# A nanobody against the Cas2 endoribonuclease

How can a binder grip a surface where oily side chains lie among charged ones? Covering the hydrocarbon is favorable, but the neighboring carboxylates are costly to take out of water unless they find polar partners. That was the problem posed by this site on Cas2, a CRISPR-associated endoribonuclease from Alphaproteobacteria. All structures here were computed, and each verdict on binding is a prediction from a score of the modeled interface, not a measurement.

The target: MALFVISYDLHNQRDYPRIWQRLEELGAAKLLESLWLLDINNSTTEVRDHLKSYIDQDDSLAVIELKQGSMWATVRAMPNGINWLKQHLRS

The starting nanobody: QVQLVESGGGLVQAGGSLRLSCAASGRGFRYYAMGWFRQAPGKEREFVAAIFVNGRTTYYADSVKGRFTISRDNAKNTVYLQMNSLKPEDTAVYYCAAIGLLGDPRDPGLAAYWGQGTQVTVSS

Here is the predicted structure of the unmutated complex.
Amino acid sequence: MALFVISYDLHNQRDYPRIWQRLEELGAAKLLESLWLLDINNSTTEVRDHLKSYIDQDDSLAVIELKQGSMWATVRAMPNGINWLKQHLRS
Amino acid sequence: QVQLVESGGGLVQAGGSLRLSCAASGRGFRYYAMGWFRQAPGKEREFVAAIFVNGRTTYYADSVKGRFTISRDNAKNTVYLQMNSLKPEDTAVYYCAAIGLLGDPRDPGLAAYWGQGTQVTVSS
């Protein structure tokens, strides 16, 4: 089990991003417009390499592992992301 | 380590319905996409349906679209295949499979775990 923060910068915001559907398929929770939280049993680099194929060549992607016990705080974040934080990173 | 046990197979007349269940035991059911595959005598195992952990995203083989519905109950660690309007060509052994979330759940070569299978026989 590993917990990740995933964020991206997409060049073309007019299309439905392929990465959105893929993150939903993986069970990720959206916290902000371009920031998602994921619980998966793969390495950081496996997750990055997989998600890379769902963005364009001029797009950017970051995958950062969260540790158990990481603290968090939000302002006006999306409910599914807040629920994910409560379930996985209890404070 | 996930163990998969299928149930619900049997003999049914054409046009009938059948509901298959796949109970998963062990750790990590939520780390797998779940799929149903089938193998008729003399044929290769073929993809039938898959469902992702979100419980909403599904894929179906063209031959079963509109007739079969896959669903999952994460609280019970169980995957279902509702089969309606059954045809003789649906006769096969049906297998439940667990596929890693980064894999393609339509590819039987990527399944990490298989059930033992359950026979479905559709008589004309």

Numbering runs sequentially along each chain rather than by an antibody scheme.

At the start, the binder's CDR1 met the target's Asp39 through Arg30 and Tyr31. CDR2 lay along the helical target residues Glu24, Glu25 and Leu26, while two CDR3 leucines covered the target's Leu26 and Ile40. Each variant was built from the working design, the best so far, and compared with it.

## The surface around the target's Glu25 and Leu26

The first variant, Val53Thr/Leu101Tyr, was predicted to destabilize the complex severely. The binder's Val53 and Leu101 had both rested on the target's Leu26, with Leu101 also reaching Ile40. A hydroxyl on that oily surface or a ring too large for it could have been responsible, but the substitutions came together and no reliable pose emerged.

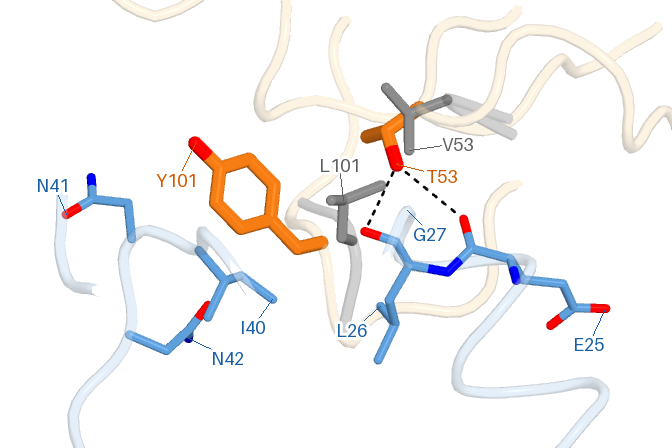
Val53Thr/Leu101Tyr near the target's Leu26 and Ile40, with old side chains in gray, new ones in orange and target residues in blue. These views use one predicted model apiece and draw its polar contacts as dashes; the text follows the consensus of the predictions, so the two can differ.

Phe52Glu, in CDR2, was expected to hurt. The phenylalanine had lain against the target's Glu25, so the substitution probably brought like charges together, although the variant could not be placed with confidence.

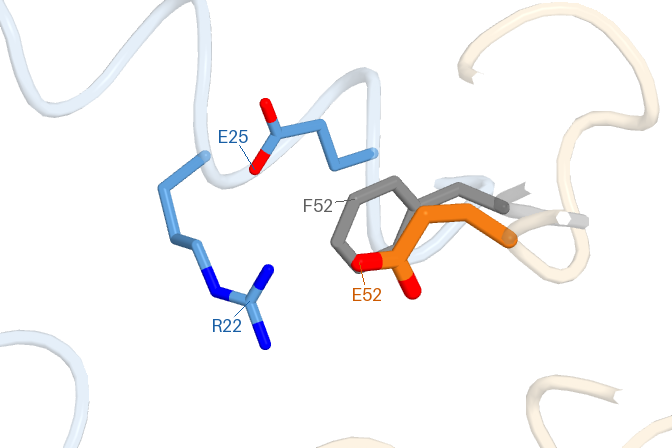
Phe52Glu with the target's Arg22 and Glu25.

For Leu101Ala, in CDR3, the predicted effect was positive. Alanine gave up the target's Leu26 but kept the contact with Ile40 and the backbone hydrogen bond to Arg22. Meanwhile the binder's Asn54 settled against the target's Glu25, adding a hydrogen bond between their backbones, and the binder's Tyr59 bonded to the target's Gln21. A smaller side chain may have let the loops seat better. This variant became the working design.

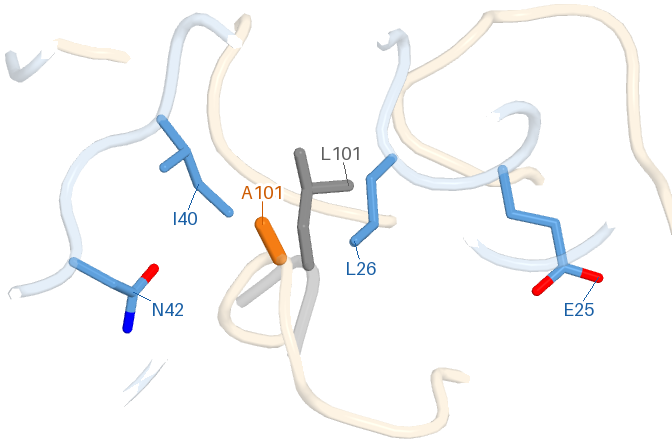
Leu101Ala with the target's Leu26, Ile40 and Asn42.

## The tips of CDR3 and CDR2

Leu102His was far inferior by the score. The binder's Leu102 had spanned the target's Leu26, Ile40, Asn42, Glu46 and His50, and its backbone now also bonded to Arg22. With no dependable pose, we can only infer that a flat, polar imidazole filled this space poorly.

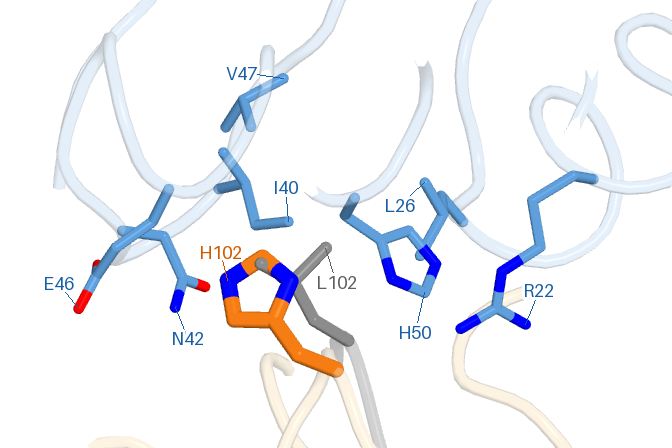
Leu102His, laid onto the earlier design's pose, among the target's Leu26, Ile40, Asn42, Glu46 and His50.

Asn54Arg was expected to hurt badly. The compact asparagine had fitted against the target's Glu24 and Glu25 and hydrogen-bonded to their backbone. Arginine might seem a natural partner for glutamates, yet its position was left unresolved, and its length may have prevented that close approach.

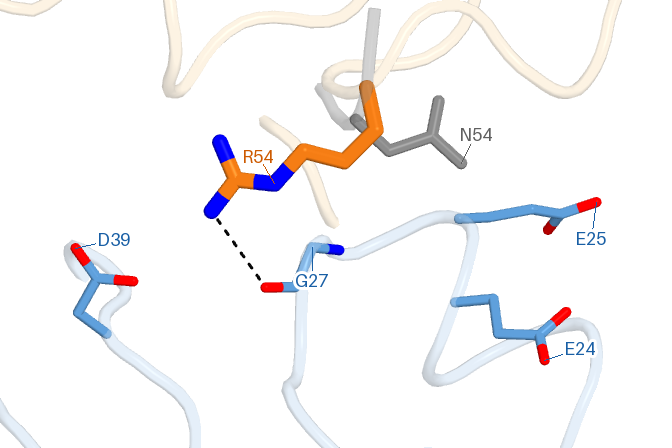
Asn54Arg with the target's Glu24, Glu25 and Asp39.

With Ala101Arg, the predicted effect was strongly negative. Alanine had sat against the target's Ile40 while its backbone held Arg22. The modeling found no convincing arrangement for the variant; a long, charged side chain plausibly lacked room beside that nonpolar surface.

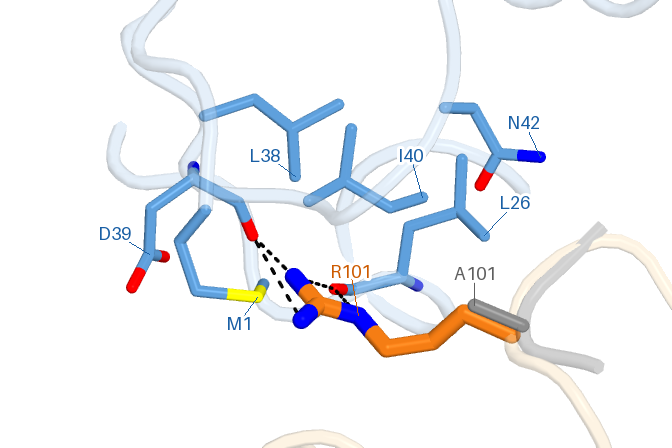
Ala101Arg with the target's Leu26, Asp39 and Ile40.

Asn54Leu was predicted to destabilize the complex greatly. Leucine touched the target's Gly27 in place of Glu24 and Glu25, and the hydrogen bonds to their backbone disappeared. The binder's Tyr59 picked up a bond to Glu25, evidently too little in return. Since leucine is close to asparagine in size, the polar amide itself appeared to matter.

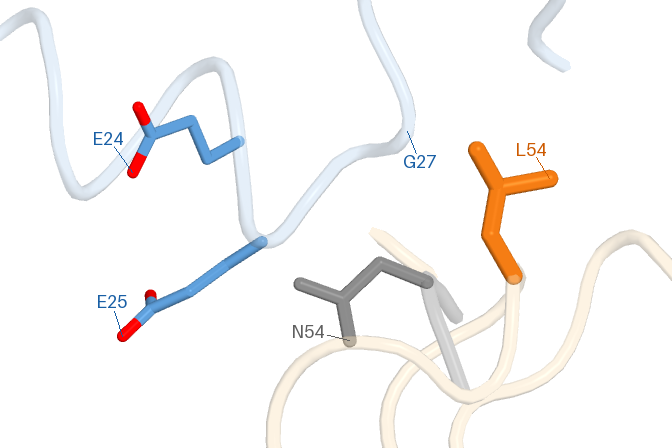
Asn54Leu with the target's Glu24, Glu25 and Gly27.

Leu102Ile came out inferior by the score. The isomer retained the backbone bond to the target's Arg22 and the contacts with Asn42 and His50, but lost Leu26, Ile40 and Glu46. The bond from the binder's Tyr59 to Gln21 went too. Branching nearer the backbone probably kept isoleucine from reaching the hydrophobic pair.

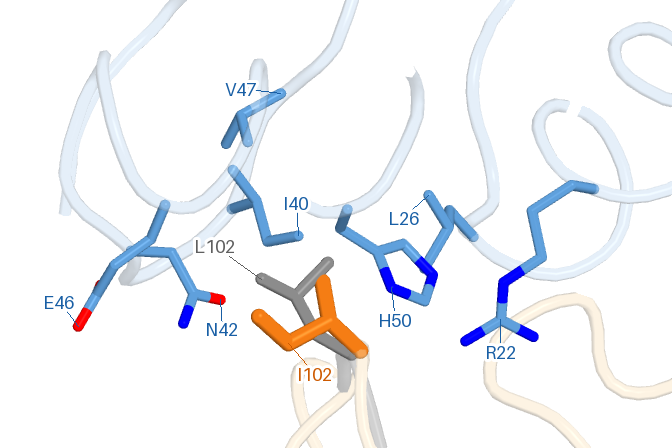
Leu102Ile with the target's Leu26, Ile40, Asn42 and His50.

## CDR1, CDR2 and the target's acidic residues

Tyr31Met, in CDR1, was expected to hurt considerably. Tyrosine had covered the target's Met1, Asp39, Ile40 and Asn41 and donated a hydrogen bond to Asp39. Methionine reached only Met1 and Ile40, suggesting that a flexible chain could not replace a broad ring with a hydroxyl. The binder's Tyr59 again let go of Gln21.

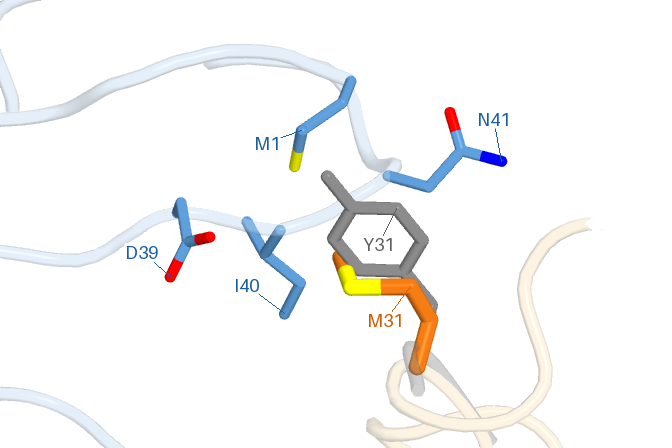
Tyr31Met with the target's Met1, Asp39, Ile40 and Asn41.

The predicted effect of Asn54Lys was sharply negative. Lysine left the target's Glu24 and Glu25 to touch Gly27 and form a salt bridge with Asp39. The binder's Tyr31 lost the target's Ile40, and Tyr59 switched from Gln21 to Glu25. The new ion pair apparently could not repay these losses.

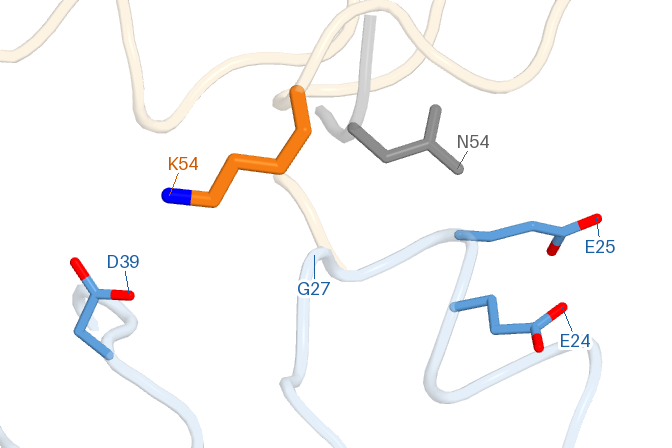
Asn54Lys with the target's Glu24, Glu25, Gly27 and Asp39.

Tyr31Phe/Phe52Met was predicted to destabilize the complex. Phe31 kept tyrosine's packing but could not hydrogen-bond to the target's Asp39, and Met52 still lay on Glu25. The bond between the binder's Tyr59 and the target's Gln21 was also absent. The missing hydroxyl was a plausible cause, though neither substitution was tested alone.

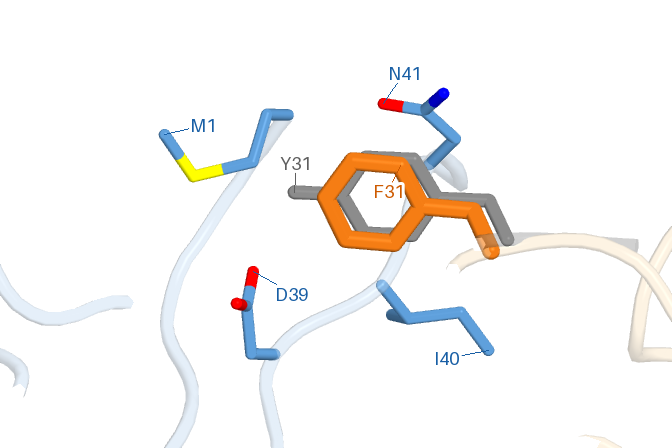
Tyr31Phe with the target's Met1, Asp39, Ile40 and Asn41.

Asn54Tyr ranked as much inferior by the score, and it yielded no trustworthy pose. Tyrosine can donate a hydrogen bond, but its bulky ring probably could not do so from asparagine's place against the target's Glu24 and Glu25.

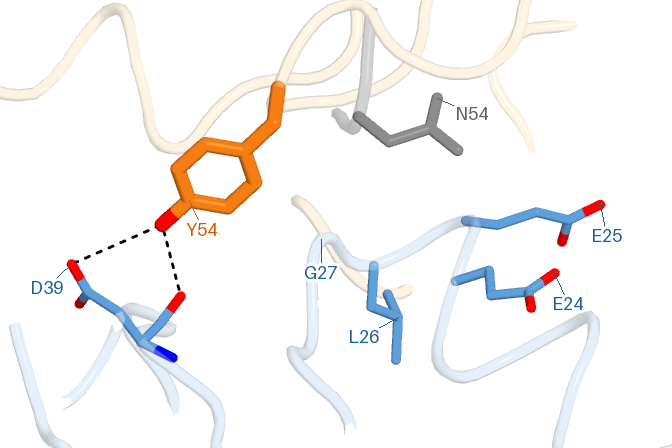
Asn54Tyr with the target's Glu24, Glu25 and Gly27.

Tyr31Lys was expected to hurt a great deal. Lysine stayed on the target's Met1 and formed a salt bridge with Asp39, but gave up Ile40 and Asn41. The binder's Arg30 lost its own bridge to Asp39, and Tyr59 its bond to Gln21. In effect, one ion pair seemed to replace another while the ring's coverage was forfeited.

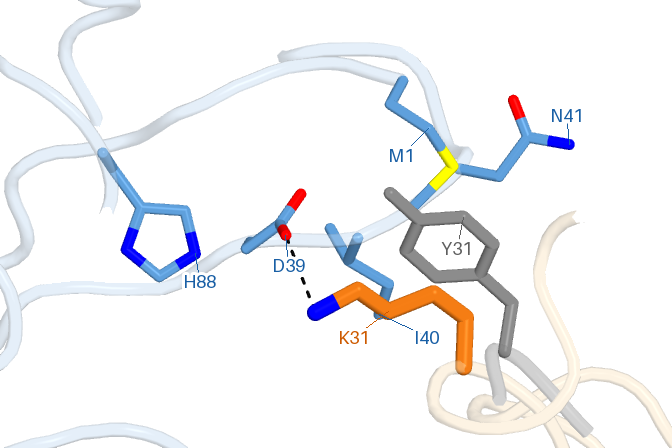
Tyr31Lys with the target's Met1, Asp39, Ile40 and Asn41.

## Along the target's helices

Phe52Leu was predicted to stabilize the complex. Leucine leaned on the target's Glu25 as phenylalanine had, so an aromatic ring seemed unnecessary. The contacts did not explain the gain, since hydrogen bonds were actually lost: the binder's Asn54 to the Glu25 backbone, Tyr59 to Gln21, and Leu102 to Arg22. The substitution joined Leu101Ala in the working design.

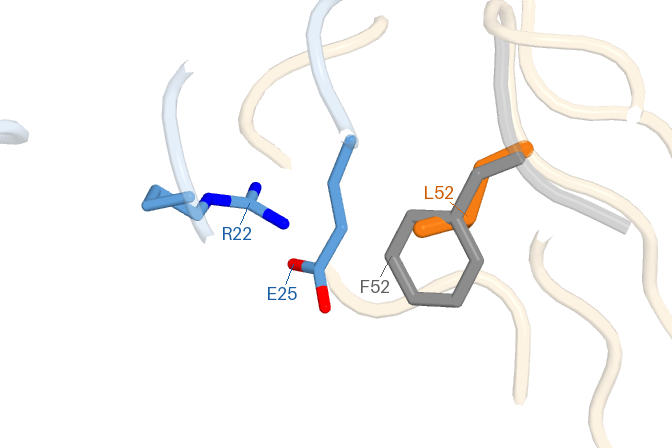
Phe52Leu with the target's Arg22 and Glu25.

Val53Trp/Leu102Ile had a large negative predicted effect. Both original side chains had touched the target's Leu26, and neither replacement could be located reliably. Leu102Ile alone had been unfavorable in the previous working design, and tryptophan may have added crowding, but its share was not isolated.

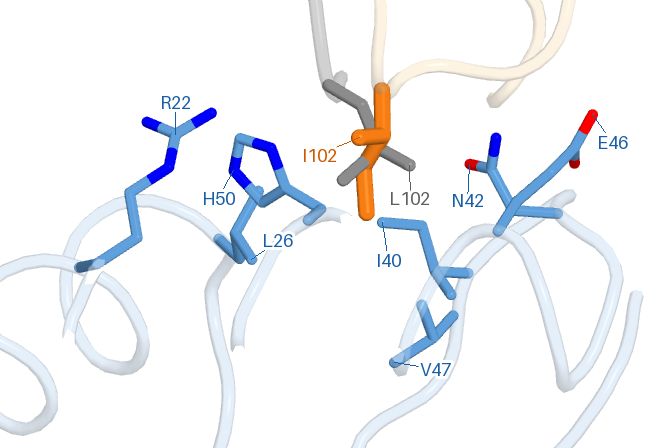
Leu102Ile with the target's Leu26, Ile40, Asn42 and His50.

Ala33Asn/Tyr59Phe was superior by the score. Position 33 in CDR1 made no lasting target contact before or after. In CDR2, Tyr59 had only grazed the target's Glu25, Phe59 held no steady contact, and Thr57 also drew away from Glu25. Nothing in these contacts accounted for the gain, and neither substitution could be credited separately. Both were carried forward.

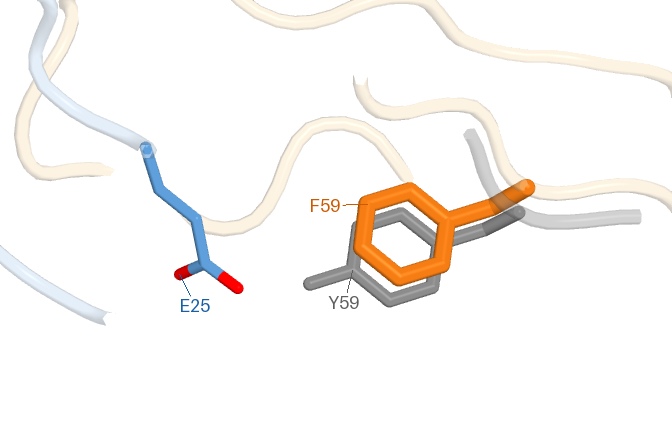
Tyr59Phe with the target's Glu25.

## The interface as a whole

The best design overall carried Ala33Asn/Phe52Leu/Tyr59Phe/Leu101Ala. It was far superior to the starting nanobody by the score, and its interface was modeled with confidence.

The final sequence: QVQLVESGGGLVQAGGSLRLSCAASGRGFRYYNMGWFRQAPGKEREFVAAILVNGRTTFYADSVKGRFTISRDNAKNTVYLQMNSLKPEDTAVYYCAAIGALGDPRDPGLAAYWGQGTQVTVSS

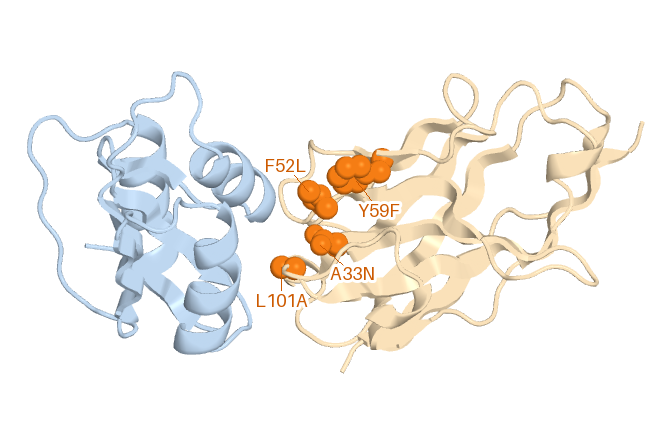
The final complex, with the target in pale blue, the binder in pale orange and side chains that differ from the start as orange spheres.

So what did this target want? In CDR1, the predictions favored tyrosine at 31, lying across the target's Met1, Asp39, Ile40 and Asn41 and hydrogen-bonding to Asp39, beside the salt bridge from the binder's Arg30, which was never varied. In CDR2, they favored leucine at 52 against the target's Glu25 and the small amide of Asn54 bonded to the Glu24 backbone, with Val53 retained on Leu26. In CDR3, they favored alanine at 101, its backbone bonded to the target's Arg22, and leucine at 102, reaching from Leu26 and Ile40 to His50. Asn33 and Phe59 were favored as a pair, for reasons that stayed unclear.

The predictions argued against an acid at binder position 52, a long or bulky side chain at 54 or 101, a nonpolar one at 54, histidine or isoleucine at 102, and loss of the ring at 31. Although the site was acidic, every added lysine or arginine was predicted to weaken binding, even where it formed a salt bridge. Close fit and well-placed hydrogen bonds appeared to count for more than extra positive charge.